# Designing a minibinder for the Bifidobacterium UPF0102 protein G1C96_0045

Target sequence: MDTITSAAFTPVSPPALDLAAIALARRELTPRQLGRAGEDYAAEWLIRRGWRIIDRNWRSRYGELDLVALDANREIVFVEVKTRRSTDQGSPQAAVDGRKQSNLRRAAMEWLLADEHHVPHRGTRFDVVAILMTPSGPQVTHIPGAF

Starting binder sequence: QEKLEDELDRLFLELMDLISGIDSKDLRKLIKFIFDNADEHFSDRDFEKLFEMFRKLLKQSDAKDPERGRKMERVFRRLLDVMKEMDARRQQ

Structure prediction before any mutation:
């Protein structure tokens, strides 16, 4: 019935995702600490799917870019990470309001224009990664091209 | 006004995608100048000069795909047109 293939063997190699899940599960995190732990978890979750994380928590005059990544198709993806505990009301809101969208596009432009960020790419997009931390572990909703 | 701002932001990002892989510091400097000064007033002559600078820099670049080059010019022209419309609305 179950056959462990060479591809399935890969999950035993990356303990970083499991460690990020443990950090995210700590009950005494402040909201800011929860956000940072969520960002770390999202980064490892994407890496496991073949993405490369180029930058984290990059600040511009328009705001902060949570993650900048290169996906498997060589697109630069600006990832907004939203994290919530299951003990909070409702699910993580994936929507990004219009003003935040405008600010994130402008922050992305500043990132792309910085001399040190000469990364060849086939396109850019904005994704949302929403994380709901439950007793059984993190539940990830990944919304490609969220805006 | 907000619709134009959103379009301008998207045009800048599209332009950066199109120049990806082109080794031209001067193209990037021109785009940065325009991005940093998008809210400033430019005369019609200024817009003409900016477009001609872009065309010259693109012609001097190592871009090898003529269709990509024509698209870059169309995107840049539209970007300047949106800036011109936004400038006109600020003066009303």
């Amino acid at each position: 019935m179950d056959t462990i293939t060479s591809a399935a063997f890969t999950p035993v190699s990356p303990p970083a995702l499991d460690l990020a899940a443990i950090a995210l599960a700590r009950r005494e995190l402040t909201p800011r600490q929860l956000g940072r732990a969520g960002e770390d978890y999202a980064a490892e979750w994407l890496i496991r799917r073949g993405w490369r994380i180029i930058d984290r928590n990059w600040r511009s005059r328009y705001g902060e870019l949570d993650l900048v990544a290169l996906d498997a198709n060589r697109e630069i993806v600006f990832v907004e990470v939203k994290t919530r505990r299951s003990t909070d009301q409702g699910s993580p809101q994936a929507a990004v309001d219009g003003r935040k969208q405008s600010n994130l596009r402008r922050a992305a432009m500043e990132w792309l224009l910085a001399d040190e960020h000469h990364v060849p790419h086939r396109g850019t997009r904005f994704d949302v990664v929403a994380i709901l931390m439950t007793p059984s572990g993190p539940q990830v909703t990944h919304i490609p091209g969220a805006f | 006004q907000e619709k134009l701002e959103d379009e301008l932001d998207r045009l800048f990002l599209e332009l950066m995608d199109l120049i990806s892989g082109i080794d031209s510091k001067d193209l990037r400097k021109l785009i940065k100048f325009i991005f940093d000064n998008a809210d400033e007033h430019f005369s019609d002559r200024d817009f003409e000069k900016l477009f001609e600078m872009f065309r010259k820099l693109l012609k001097q670049s190592d871009a090898k795909d003529p269709e990509r080059g024509r698209k870059m010019e169309r995107v840049f022209r539209r970007l300047l047109d949106v800036m011109k419309e936004m400038d006109a609305r600020r003066q009303q």

All structures and binding changes described here are computational predictions, not experimental observations.

## The target surface around M109 and H121

Round 1 changed the binder's R to K at position 28 and F to L at position 35, both in helix 2. R28 had only grazed the target, whereas F35 lay against target Y62, R106, M109, E110 and L113. The variant ranked far worse than the starting sequence, which remained the working design. No reliable binding pose emerged, although leucine may have been too small to replace the broad aromatic ring.

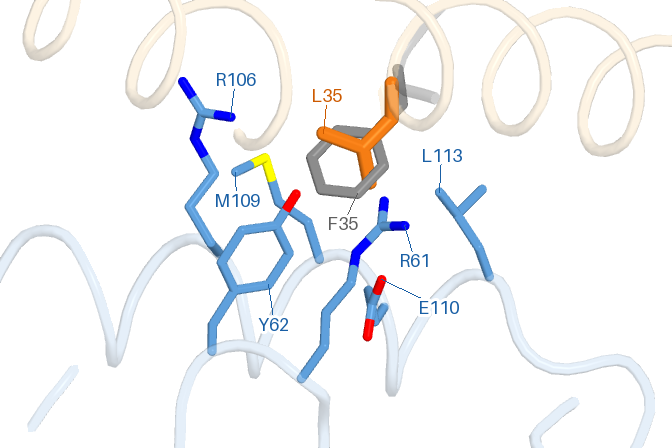
F to L at position 35 near target Y62, R106, M109 and L113, with the old side chain gray, the new one orange and target residues blue. Here and below, any dashes link polar atoms that lie close in one sampled model; the description keeps to bonds found in a majority of the models.

Round 2 paired S to N at position 20, in helix 1, with K to F at position 32, in helix 2. S20 had hydrogen-bonded to the backbone of target H121, and K32 had rested on target L113. This pair also ranked far worse and was dropped. With the binder's placement uncertain, neither mutation could be singled out.

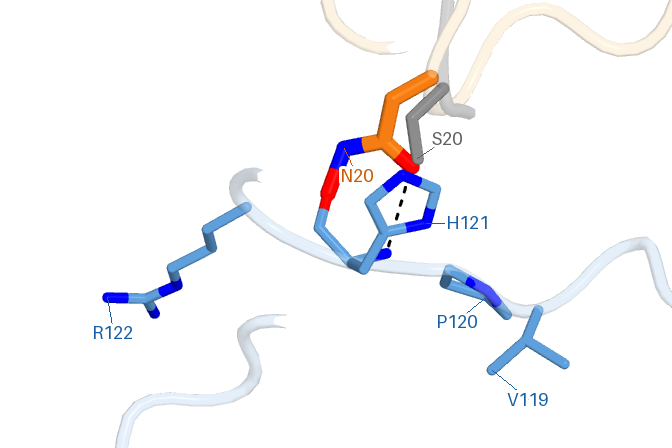
S to N at position 20, beside target P120 and H121.

Round 3 introduced D to E at position 9, L to M at position 13 and D to W at position 36. D9 and D36 had formed salt bridges with target R106 and R61, respectively, while L13 contacted target R105, M109 and F126. The result ranked far worse and was discarded. It had no dependable pose, so the lost charge at position 36 and the more flexible side chain at position 13 were only possible causes.

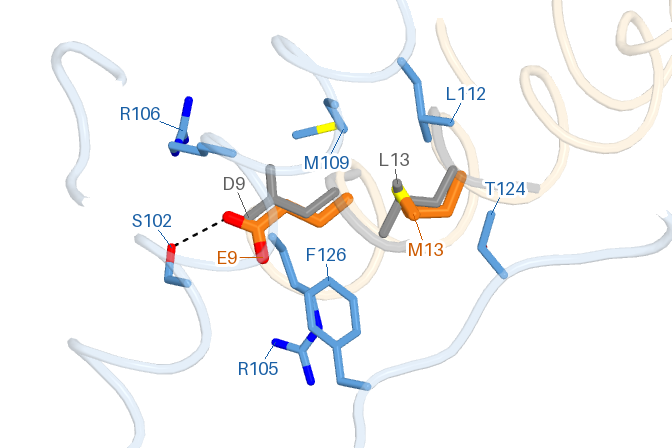
L to M at position 13 and D to E at position 9, with target R105, R106, M109 and F126.

Round 4 combined E to G at position 5, R to K at position 28 and K to Y at position 32. E5 had paired with target R106, while R28 and K32 sat by target L113. Again the variant ranked far worse and was set aside. G5 lost the salt bridge, K28 hydrogen-bonded to the target's L112 backbone, and Y32 stayed on L113. Glycine may have destabilized helix 1, or an aromatic residue may have suited position 32 poorly, as in round 2.

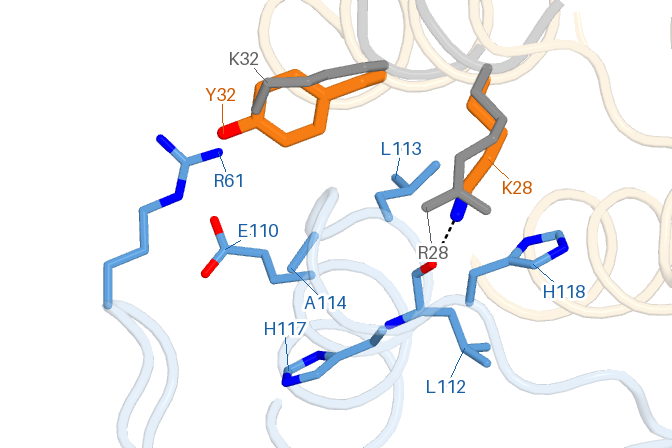
R to K at position 28 and K to Y at position 32, near target L112 and L113.

Round 5 tested R to Y at position 10, S to Q at position 20 and I to M at position 31. R10 had lain against the like-charged target R105, S20 had bonded to target H121, and I31 had brushed target M109 and L113. The combination ranked worse and was not kept. Y10 hydrogen-bonded to R105, Q20 preserved the H121 bond, and M31 remained peripheral. However, binder M16, K32 and D36 lost contacts with target M109, L113 and R61, respectively, suggesting an unfavorable shift in how the helices sat.

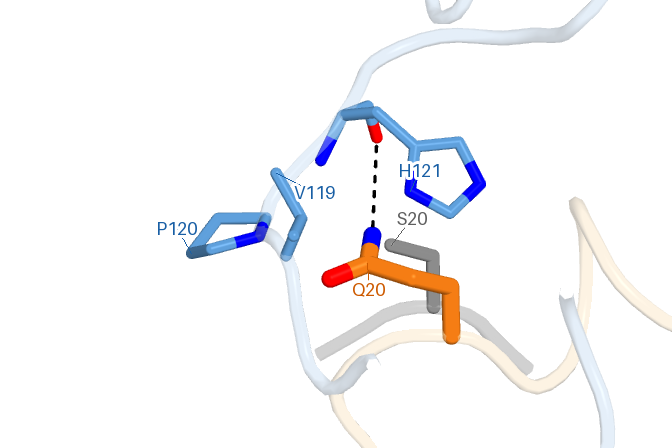
S to Q at position 20, with target V119, P120 and H121.

## The loop following target L113

Round 6 made three conservative mutations: L to V at position 15, R to K at position 28 and K to R at position 32. L15 had no lasting target contact, and the other two lay by target L113. This variant ranked better and became the working design.

V15 stayed off the interface, but K28 hydrogen-bonded to the backbone of target L112, A114 and H117. R32 bonded to the L113 backbone and formed a salt bridge with target D115. Binder I31 also settled onto L113, while binder E5 lost its bridge to target R106. Backbone carbonyls exposed at the end of a helix are good partners for positive side chains, which plausibly explained the gain. K28 had appeared in rounds 1 and 4 as well, so it was no guarantee of improvement.

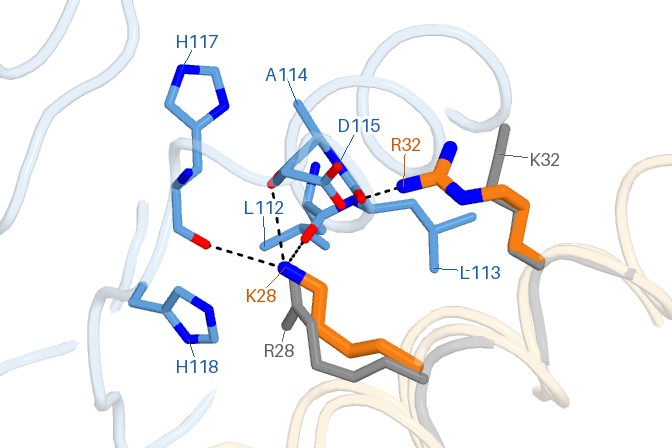
R to K at position 28 and K to R at position 32, with target L112, L113, A114, D115 and H117.

## Target R105, R106 and the surrounding positions

Round 7 changed D to T at position 6, in helix 1, and A to M at position 38, in the loop after helix 2. In the working design, D6 formed a salt bridge with target R105, and A38 made no consistent contact. The pair ranked better, and both were carried forward. T6 only skimmed R105, while M38 reached target R106. Methionine packing along the arginine's hydrocarbon stem may have outweighed the lost bridge, though the mutations were not tested separately.

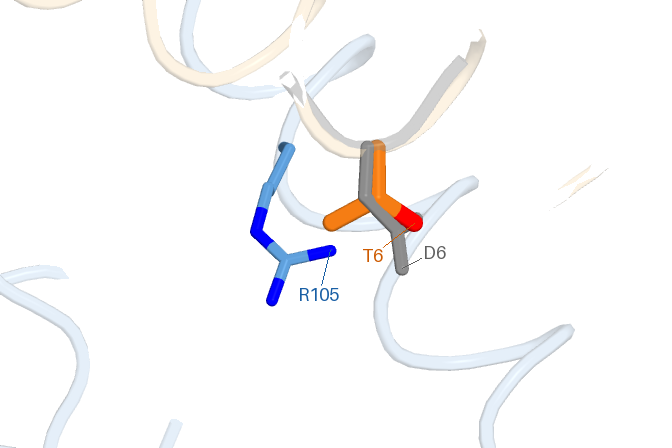
D to T at position 6, near target R105.

Round 8 altered helix 1 with D to V at position 9, F to Y at position 12 and D to A at position 17. D9 had paired with target R106, F12 had lain on target M109, and D17 had hydrogen-bonded to target H121 and T124. The ranking was far worse, and the set was dropped. V9 contacted only target R105, Y12 remained on M109, and A17 lost the hydrogen bonds. Removing that polar anchor was a likely cost, although valine's poor helix propensity or tyrosine's hydroxyl could have contributed.

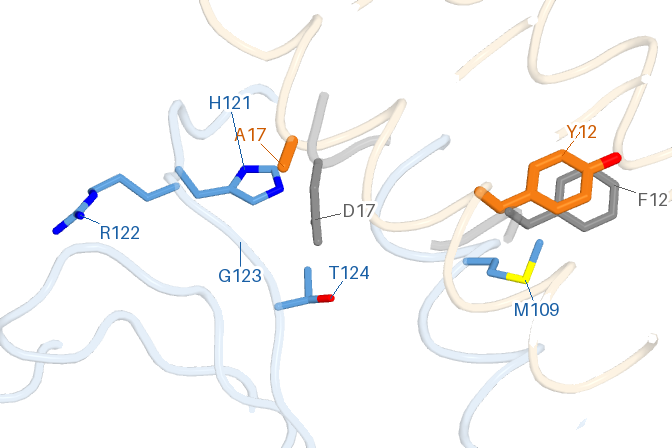
D to A at position 17 and F to Y at position 12, with target M109, H121 and T124.

Round 9 introduced E to R at position 14, E to K at position 40 and M to A at position 53, in helix 1, a loop and helix 3, respectively. None of the old residues touched the target steadily. The variant ranked better and replaced the working design. The new residues also stayed clear of the target, so contacts did not explain the improvement. An effect on the binder's fold or overall charge was possible.

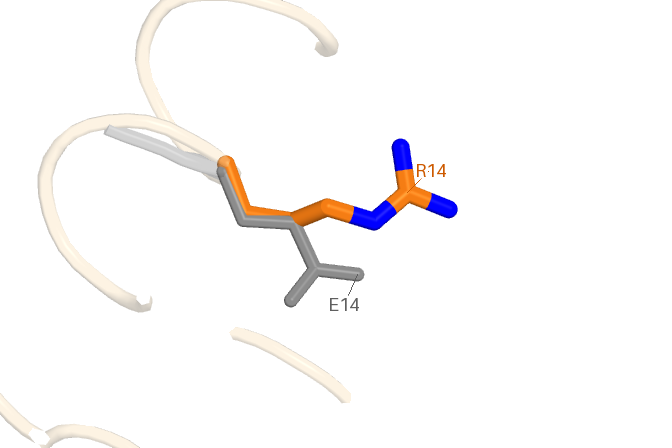
E to R at position 14, with no target residue close enough to draw.

Round 10 combined E to Y at position 5, R to M at position 10 and F to R at position 35. E5 and R10 had sat loosely by target R106 and R105, while F35 covered the patch around target M109. This design ranked far worse and was discarded. Y5 and M10 made only glancing contacts. R35 gained a salt bridge with target E110 but left target Y62 and approached the positive target R61. The new ion pair probably could not make up for the lost aromatic packing and added repulsion.

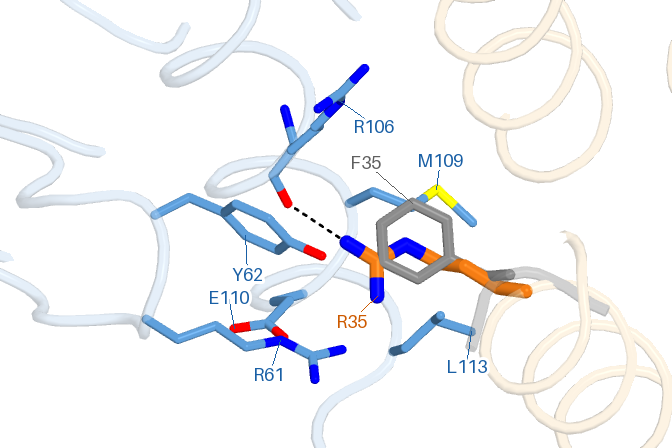
F to R at position 35, among target R61, Y62, M109 and E110.

Round 11 paired E to K at position 2, away from the interface, with R to N at position 10, where arginine faced target R105. The ranking was about the same, so the working design stood. K2 remained out of contact, and N10 replaced the like-charge pairing with a hydrogen bond to R105. Such a bond at the interface edge may have offered little advantage over bonding to water.

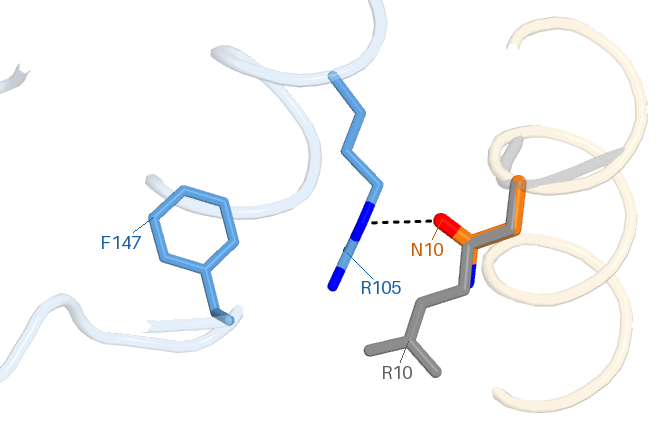
R to N at position 10, with target R105 and F147.

Round 12 again used E to K at position 2, now with D to L at position 9 and F to M at position 12. D9 had lain against target R105 and formed a bridge with R106, while F12 touched target M109. The variant ranked about level and was not adopted. L9 contacted both arginines, M12 kept the M109 contact, and binder E5 regained its bridge to R106. That bridge and leucine's packing may have compensated for the missing aspartate.

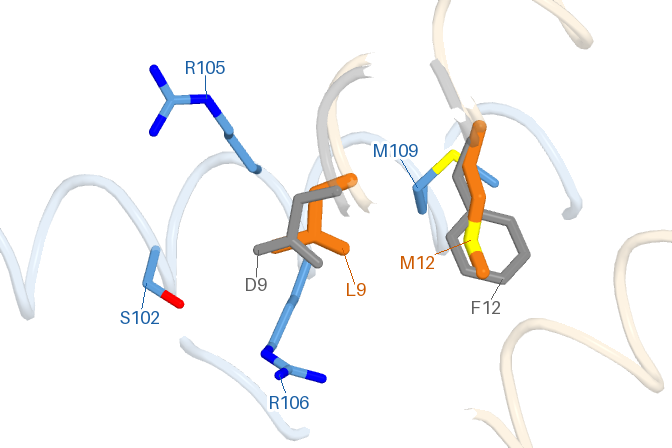
D to L at position 9 and F to M at position 12, near target R105, R106 and M109.

## The faces of binder helices 1 and 2

Round 13 tested S to M at position 20, K to D at position 28 and F to W at position 35. S20 had bonded to the target's H121 backbone, K28 to the backbone around target A114, and F35 had spanned target Y62 to L113. These mutations ranked far worse and were left behind. M20 touched H121 without a hydrogen bond, and D28 lost contact, as expected for a carboxylate facing carbonyl oxygens. W35 bonded to target E110 but no longer met Y62. Any of these losses could have mattered.

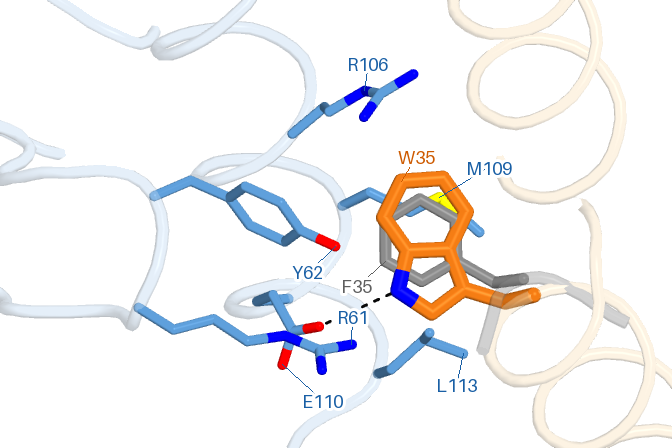
F to W at position 35, with target Y62, R106, M109, E110 and L113.

Round 14 changed M to I at position 16, I to F at position 31 and R to K at position 32. All three old residues had touched target L113, with M16 also reaching target M109 and L112, and R32 bonding to the L113 backbone. The design ranked worse and was not retained. I16 lost M109, F31 and K32 only brushed L113, and binder K28 lost its bond to L112. The altered shapes apparently loosened the fit around L113.

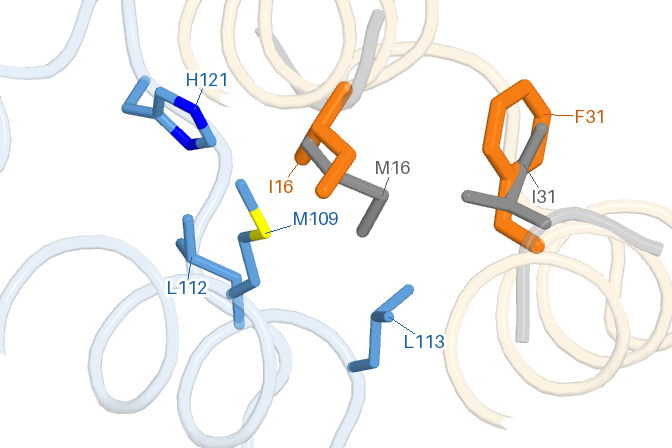
M to I at position 16 and I to F at position 31, near target M109, L112 and L113.

Round 15 repeated D to L at position 9 and F to M at position 12, adding D to N at position 23. D9 and F12 had contacted the target's arginine pair and M109, while loop residue D23 grazed target H118. The ranking was essentially unchanged, as was the working design. L9, M12 and N23 sat much like their predecessors, and binder E5 again bridged to target R106, supporting the compensation suggested in round 12.

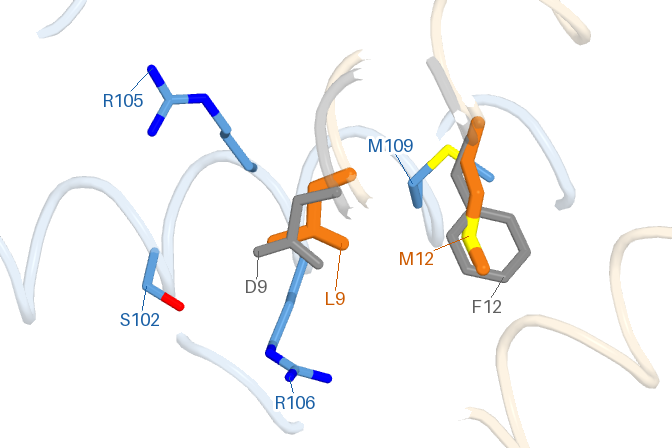
D to L at position 9 and F to M at position 12, with target S102, R105, R106 and M109.

Round 16 paired F to M at position 12 with K to L at position 28. F12 had rested on target M109, and K28 had bonded to the backbone of target L112, A114 and H117. The pair ranked worse and was dropped. M12 stayed on M109, whereas L28 traded the hydrogen bonds for contact with target H118. Because M12 had been tolerated in rounds 12 and 15, losing the lysine was the likelier cause.

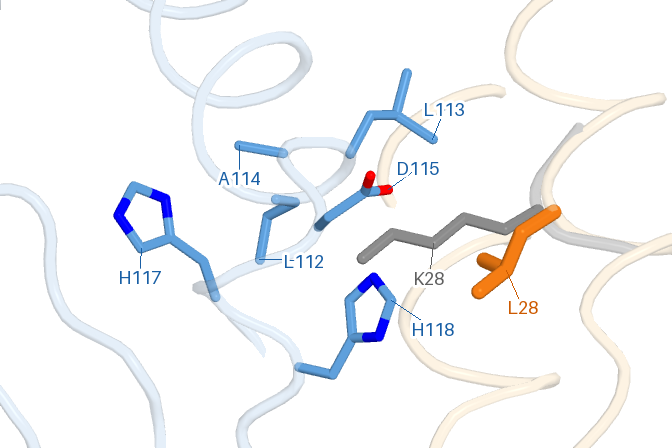
K to L at position 28, beside target L112, A114, H117 and H118.

Round 17 combined D to L at position 9, I to V at position 22 and I to V at position 31. D9 had paired with target R106, I22 had brushed target H118, and I31 had lain on target L113. The variant ranked about equal and was not carried forward. L9 touched target R105 and R106, binder E5 again supplied a salt bridge, V22 drew away, and V31 kept L113. Little of importance seemed to have been lost.

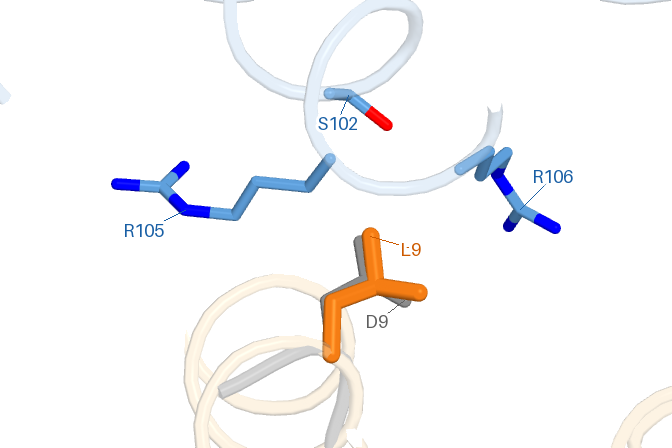
D to L at position 9, near target S102, R105 and R106.

## The resulting design and the target's preferences

The best design overall came from round 9 and carried the mutations of rounds 6, 7 and 9. It ranked far better than the starting binder and had a confidently predicted interface.

Final binder sequence: QEKLETELDRLFLRVMDLISGIDSKDLKKLIRFIFDNMDKHFSDRDFEKLFEAFRKLLKQSDAKDPERGRKMERVFRRLLDVMKEMDARRQQ

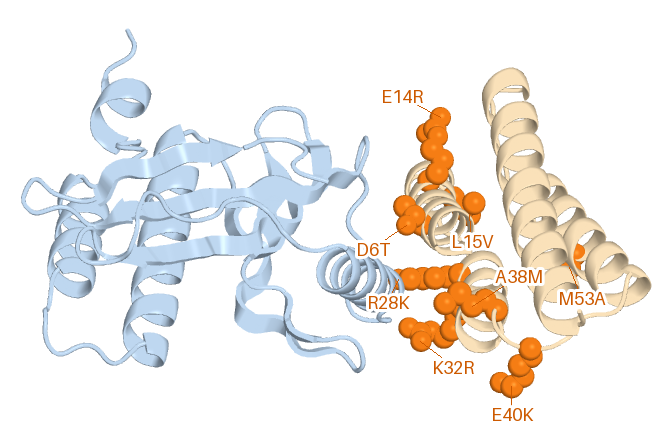
The whole final complex, with the target pale blue, the binder pale orange and side chains that differ from the start as orange spheres.

The predictions favored a hydrophobic center in which binder F12, L13, M16, I31 and F35 covered target M109, L112, L113 and F126, with binder M38 beside target R106. Methionine at position 12 and valine at position 31 were tolerated. Every variant replacing F35 ranked far worse, although each carried other mutations too.

Around this center, the favored binder had D17 and the small S20 hydrogen-bonding to the target's H121 to T124 segment, K28 and R32 bonding to the backbone from target L112 to H117, and D36 pairing with target R61. Target R106 appeared to suit a nearby acid, either binder D9 or, when position 9 was leucine, E5. Position 10 accepted asparagine without benefit.

The predictions argued against acidic or hydrophobic residues at position 28, aromatics at position 32, larger side chains at position 20 and loss of the aspartate at position 17. These cautions all rested on combined mutations, and the clearest was to keep a lysine at position 28 facing the target's backbone.